# A nanobody interface with a bacterial MBL fold metallo-hydrolase

The target, an MBL fold metallo-hydrolase, has the sequence: MLIECLPTGMFDSNCYIVYNNNEGIIIDAGVSTEEVMKVLDEKKIKIKYIVLTHVHIDHICHVDELREKTGAEVLVHENDSKKLLDPGLNGSGLYGQRMSFKAADRVLKDGDEISAGGINFEIIHTPGHSSGCICIKAENRLFTGDTLFKMARGRTDLGDGDEEEILFSIRNKLMTLDEKTIVYPGHGPATTIGAEKAYH

The starting nanobody has the sequence: QVQLQESGGGLVQPGGSLRLSCAASGSISSNYIRGWYRQAPGKQREPVAISSYRGNTVYAEPVKGRFTISRDNAQNKVYLQMNSLKPEDTAVYYCWLGSYTSPPESWGQGTQVTVSS

Computed backbone of the complex, before any changes:
Amino acid sequence: MLIECLPTGMFDSNCYIVYNNNEGIIIDAGVSTEEVMKVLDEKKIKIKYIVLTHVHIDHICHVDELREKTGAEVLVHENDSKKLLDPGLNGSGLYGQRMSFKAADRVLKDGDEISAGGINFEIIHTPGHSSGCICIKAENRLFTGDTLFKMARGRTDLGDGDEEEILFSIRNKLMTLDEKTIVYPGHGPATTIGAEKAYH
Amino acid sequence: QVQLQESGGGLVQPGGSLRLSCAASGSISSNYIRGWYRQAPGKQREPVAISSYRGNTVYAEPVKGRFTISRDNAQNKVYLQMNSLKPEDTAVYYCWLGSYTSPPESWGQGTQVTVSS
Repeated sequence: MLIECLPTGMFDSNCYIVYNNNEGIIIDAGVSTEEVMKVLDEKKIKIKYIVLTHVHIDHICHVDELREKTGAEVLVHENDSKKLLDPGLNGSGLYGQRMSFKAADRVLKDGDEISAGGINFEIIHTPGHSSGCICIKAENRLFTGDTLFKMARGRTDLGDGDEEEILFSIRNKLMTLDEKTIVYPGHGPATTIGAEKAYH
Repeated sequence: QVQLQESGGGLVQPGGSLRLSCAASGSISSNYIRGWYRQAPGKQREPVAISSYRGNTVYAEPVKGRFTISRDNAQNKVYLQMNSLKPEDTAVYYCWLGSYTSPPESWGQGTQVTVSS
């Protein structure tokens, strides 16, 4: 399994390209479509899915163009799915942008599995930063969006965020994972579950 | 706590220019985004321009092409160059730090910008 991190998204959000055998997924769509397509073309990667960790503008702002250019299906948790169409709910209105995006091709639920390039991806519903936040687990790698960061957690004061929910998600769903699990957050540098366990 | 101090506001004629500056008094980590909000009399506070730590920018539609945000990460400063000013740009301008973590925000005290003949 190979991972490309593009840390150049809106508000310095991370876009991950996760692939094997020239087929993979994209996790979040905050990085320009031009930069993403350059990596896909250079490395000969076909994208099966674009998986959104949650529906906030800095993680979705290029999703429609990226879907069109790759032909990939857009996947999002059912609790965030309607937010794509609503600038007030997707956070674009908070920054004077007022953007609406096409509906997801499929909705996800806790425990769902998807595959690309022979890689199995498990969906973990981790509400708190938003009601529809997910983490994506593949092998010993965990993509946490804005639920868990290196030595921090997501803010809970926007939209349908909830502090008790994010704490439950982190403590009961993430901190119980193998300590050597590598964490790839929606912003900032990678960490491990073991390192975060001592902090959280 | 990070303290924010704005400067550079004032009275200017339509079509004129101003440059706002904001200085932060504390340590600012790379997870903060920063920018400017404004509030006109009788209106809600609204975003104007936002810059990430890496320099990725977002502008509100009414100011695109007229305003330019920039930052100096080493000095913990952010700037707003306002050109082609219009009477509707009259407002108190607030420096702002935002984060995707907690604590989520810090606000300056505001600086008055008045555009009139």

## The site

The site consists mostly of loops. The binder's CDR2 meets target residues P7 to D12 and Q97, while its CDR3 lies along target F149 to D157 and reaches H187. Binder P47 and I50 rest against the target's helical Y95. Numbering is sequential along each chain, with no antibody scheme applied.

All structures and outcomes here are computational predictions of the interface, untested by experiment. Each design introduces binder replacements into the running best, initially the starting nanobody, and is compared with it.

## The CDR2 and CDR3 contact patches

The first design, S52Y with Y59T in CDR2, is predicted to bind far more weakly. Binder S52 lies against target F11 and hydrogen-bonds to D12, while binder Y59 bonds to target Q97 through its backbone. The variant cannot be placed reliably. Tyrosine may be too bulky for the serine's space, although either replacement could be responsible.

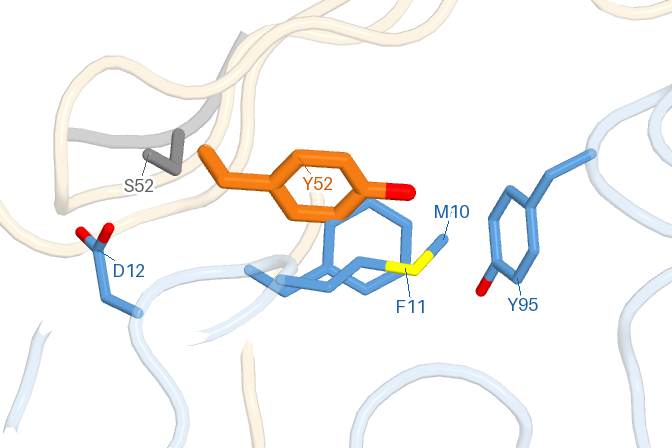
S52Y, overlaid on the earlier pose, beside target F11 and D12, with the old side chain gray, the new one orange and target residues blue. Dashes in these pictures mark polar contacts in a single prediction; the description keeps to bonds found in a majority of the models.

Combining S99G and S102L in CDR3 lowers predicted affinity. Glycine keeps the backbone hydrogen bond to target R155, and leucine rests against that arginine, which S102 only grazes. The contacts do not explain the decline, though glycine may loosen the loop.

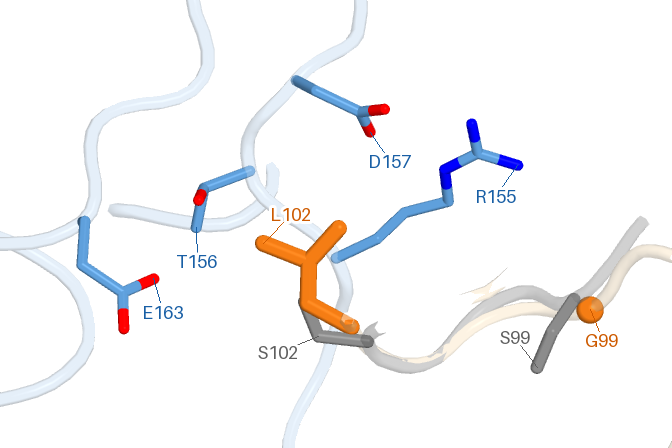
S102L and S99G near target R155, T156, D157 and E163.

V58T, in CDR2, leaves predicted affinity essentially unchanged. The valine touches target M10, F11 and Q97, whereas the similarly shaped but more polar threonine keeps only Q97. Those hydrophobic contacts appear to matter little here, and the starting nanobody remains the running best.

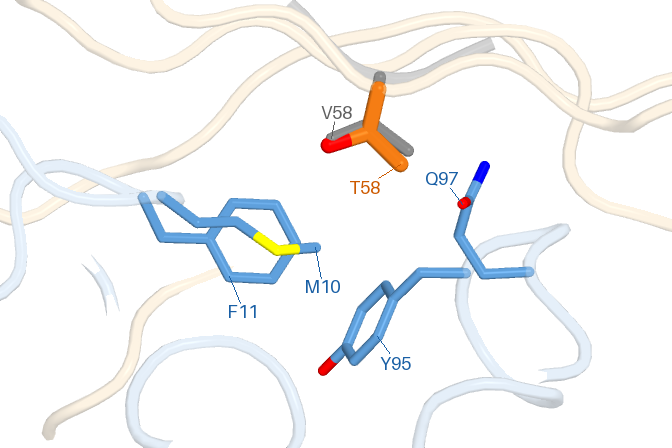
V58T among target M10, F11, Y95 and Q97.

With P104Q in CDR3, the design is predicted to bind more tightly and becomes the running best. The proline lies against target R155 and D157, but glutamine finds no lasting partner. Binder P103 now meets D157, while binder Y100 loses its backbone bond to R155 and binder T101 leaves target A152. These contacts hardly account for the gain; removing proline may relieve a backbone constraint.

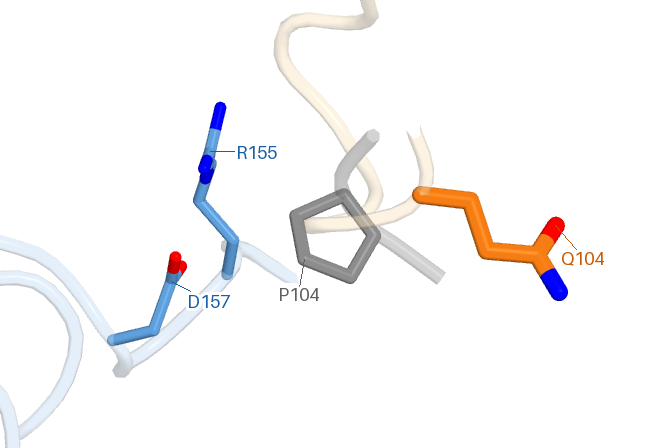
P104Q beside target R155 and D157.

## The loops facing target D12, H187 and R155

N56H together with Y100N is disfavored by the calculation. In CDR2, N56 hydrogen-bonds to target D12 and the G9 backbone, whereas histidine merely touches G9 and M10. In CDR3, N100 trades the tyrosine's contact with target F149 for hydrogen bonds to H187 and the F11 backbone. Binder residues 101 and 102 also gain backbone bonds to target R155, but the additions apparently fail to offset the losses.

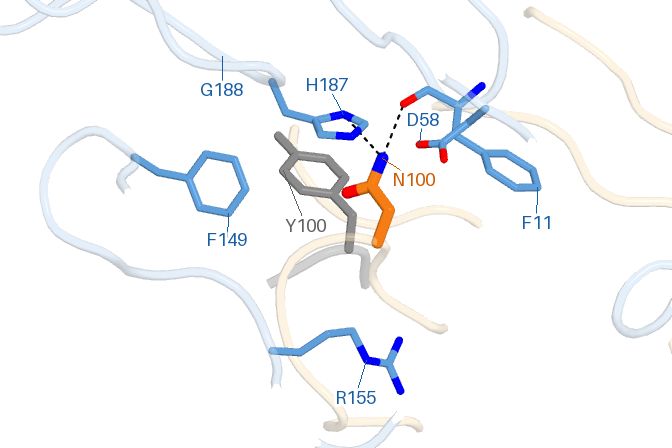
Y100N near target F11, F149, R155 and H187.

Predicted affinity falls with R54N and S99D. Binder R54 touches target P7 and bonds to its backbone; the shorter asparagine loses P7 but adds a hydrogen bond to D12. Binder D99 retains the backbone bond to target R155 without forming a salt bridge. The arginine's reach and its positive charge near D12 may be useful, though the pair does not isolate this.

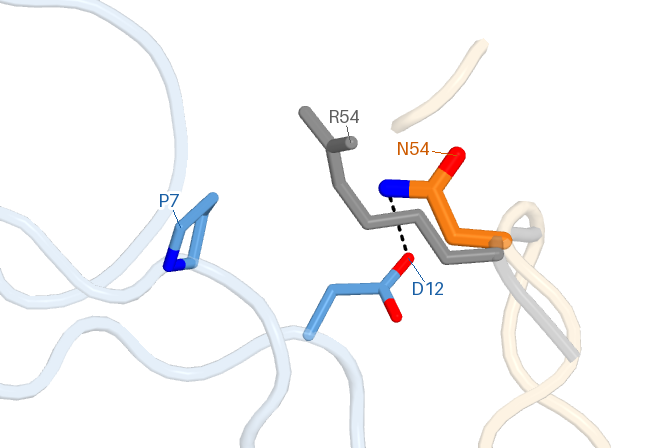
R54N beside target P7 and D12.

The calculation favors Q104G with E105D, and both are carried forward. Neither outgoing residue has a persistent contact in the running best. G104 now hydrogen-bonds through its backbone to target D157, and D105 forms a salt bridge with target R155. Binder Y100 regains its backbone bond to R155, binder Y37 bonds to the target L94 backbone, and binder W96 meets target Y95. A flexible glycine and a shorter acid may together seat CDR3 more closely.

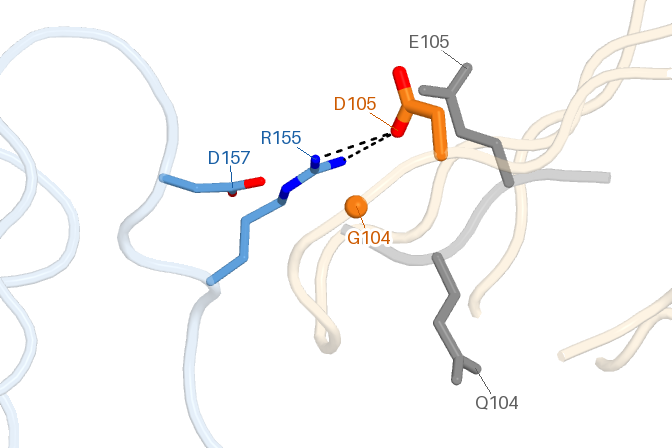
Q104G and E105D facing target R155 and D157.

## The surroundings of target H187, P7 and D157

The design carrying Y59N and Y100E is predicted to bind more weakly. Binder N59 preserves the backbone bond to target Q97. Binder E100 still touches target H187, but loses the backbone bond to R155 and brings negative charge close to target D58 and D146. Repulsion from those aspartates is a plausible cause.

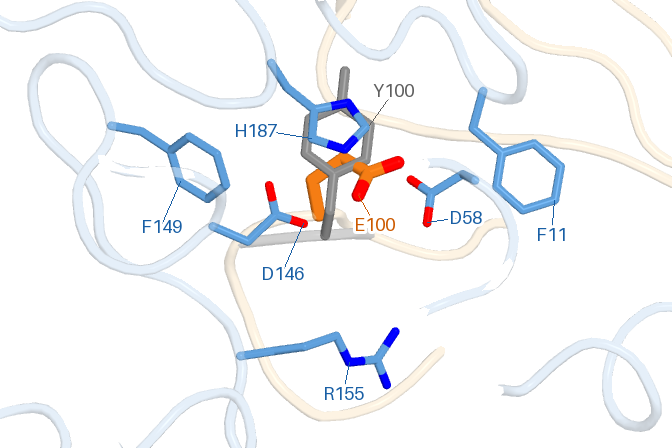
Y100E near target D58, D146, R155 and H187.

Pairing Y100K with G104S also reduces predicted affinity. The lysine touches target H187 and bonds to the F11 backbone, but the tyrosine's backbone bond to R155 disappears. Serine loses the glycine's bond to target D157. A positive charge at binder position 100 is thus insufficient to improve this design, despite the acids nearby.

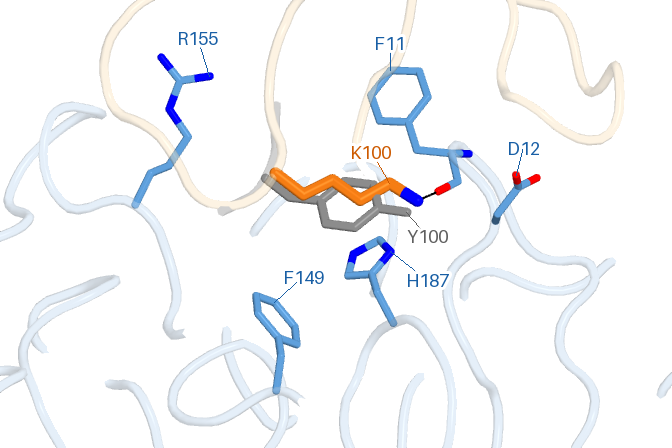
Y100K among target F11, D12, F149, R155 and H187.

Y53L and R54T, neighbors in CDR2, produce a large drop in predicted affinity. Both original residues bond to target D12 through their backbones. Leucine scarcely reaches D12, and threonine, though hydrogen-bonded to it, loses the arginine's contact with target P7. The backbone grip on D12 seems to depend on the side chains this turn carries.

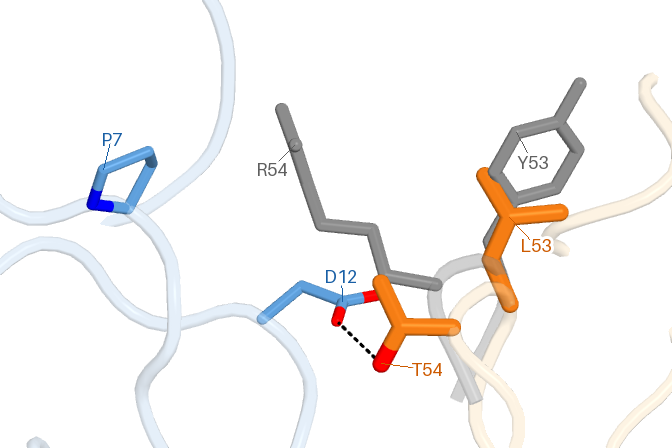
R54T and Y53L beside target P7 and D12.

The combination of S99G and G104K is disfavored by the calculation. G99 again keeps its bond to target R155. Lysine might be expected to pair with target D157, yet it only brushes D157 and R155, and the contacts of binder G104 and P103 with D157 are lost. Loop shape may matter more than charge here, although S99G could also contribute.

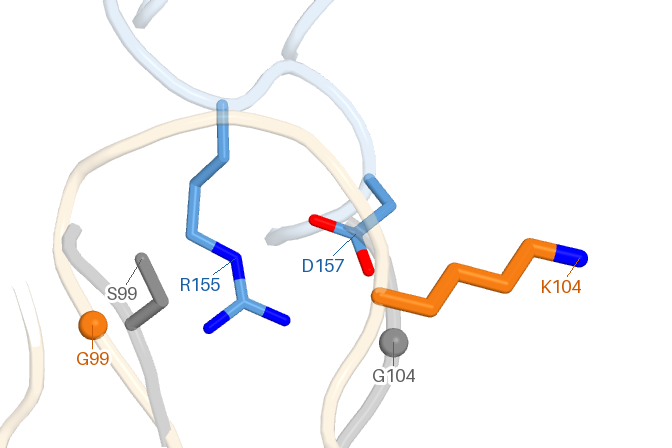
G104K and S99G near target R155 and D157.

With Y100H and D105E, predicted affinity falls. Histidine touches target F11 and H187 and bonds to the F11 backbone, but lacks the tyrosine's backbone bond to R155. Glutamate keeps the aspartate's charge yet loses its salt bridge to target R155, suggesting that side-chain length matters.

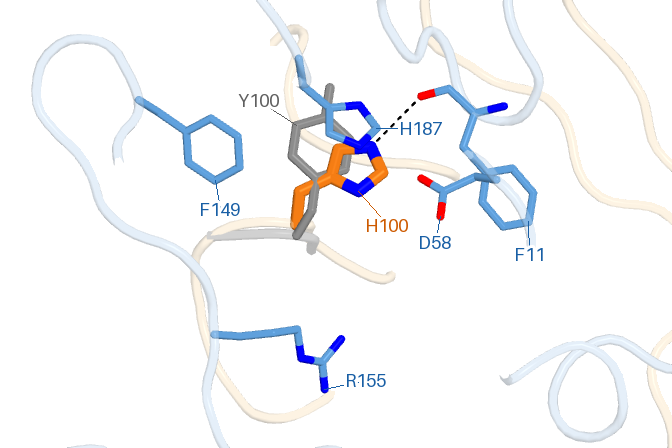
Y100H near target F11, F149, R155 and H187.

## Contacts at target F11 and from F149 to D157

S52K with S102H is predicted to bind far more weakly, and no dependable binding arrangement emerges. Binder S52 fits against target F11 and hydrogen-bonds to D12, while binder S102 makes only glancing contact with target R155. As with S52Y, crowding at position 52 is a reasonable inference, but the histidine's share is unknown.

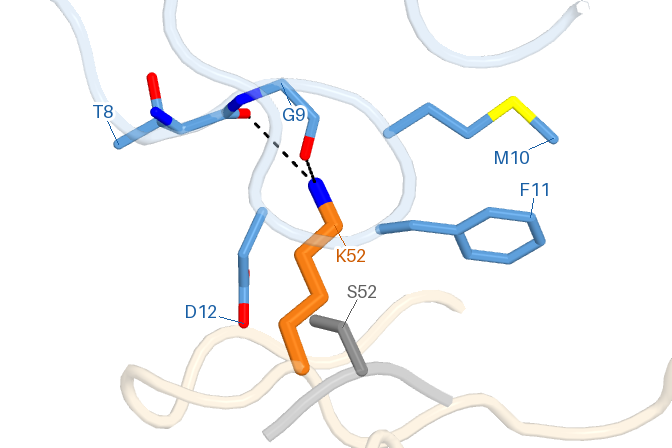
S52K beside target residues T8 to D12.

T101A and D105L together are strongly disfavored by the calculation, which leaves the binder's placement uncertain. Alanine shortens the threonine that rests on target F149 and A152, and leucine cannot reproduce the aspartate's salt bridge to target R155. Either change could unsettle CDR3.

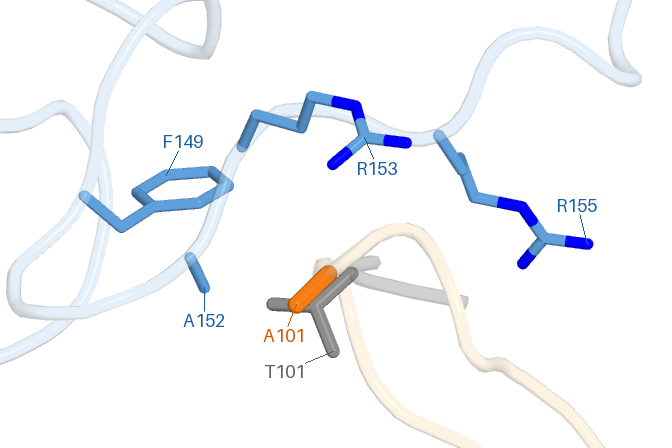
T101A near target F149, A152, R153 and R155.

Introducing S102E and P103N raises predicted affinity, and this design becomes the running best. Glutamate, like the serine before it, hardly meets target R155. Asparagine keeps the proline's contact with target D157 and adds hydrogen bonds to the backbone and side chain of T156. Its amide is the likelier source of the gain, though neither replacement is tested alone.

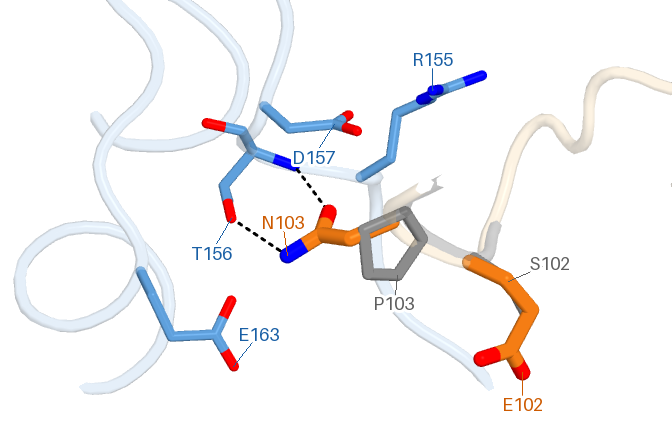
P103N and S102E near target R155, T156, D157 and E163.

## The assembled interface

The best design overall carries S102E, P103N, P104G and E105D, all in CDR3. It is predicted to bind far more tightly than the starting nanobody, with a confidently modelled interface.

Its sequence is: QVQLQESGGGLVQPGGSLRLSCAASGSISSNYIRGWYRQAPGKQREPVAISSYRGNTVYAEPVKGRFTISRDNAQNKVYLQMNSLKPEDTAVYYCWLGSYTENGDSWGQGTQVTVSS

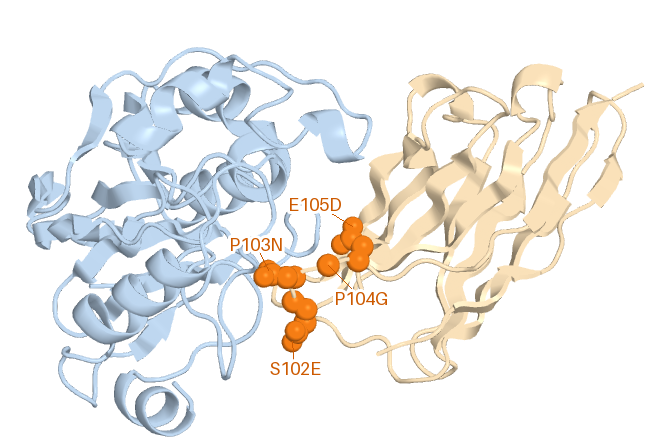
The final complex, with the target pale blue, the binder pale orange and side chains that differ from the start as orange spheres.

## What the target asks of a binder

Around target D12, the predictions favor keeping the original CDR2: a small hydroxyl at binder position 52, Y53 and R54 with their backbone bonds, and an amide at 56. Binder position 58 tolerates either valine or threonine. Hydrophobic binder residues I33, P47, I50 and W96 surround target Y95 in the final model, although none is varied.

Along target R155 to D157, the predictions favor a hydrogen-bonding amide at binder position 103, glycine at 104 and a short acid at 105. They also favor retaining binder S99, the neutral aromatic Y100 beside target H187, and T101 against target F149 and A152.

The changes to avoid, on these calculations, are bulk at binder position 52, shorter side chains at 54, charge at 100, proline at 104 and loss of the salt bridge from 105. Most of these preferences come from paired replacements, so the contribution of each position remains an inference.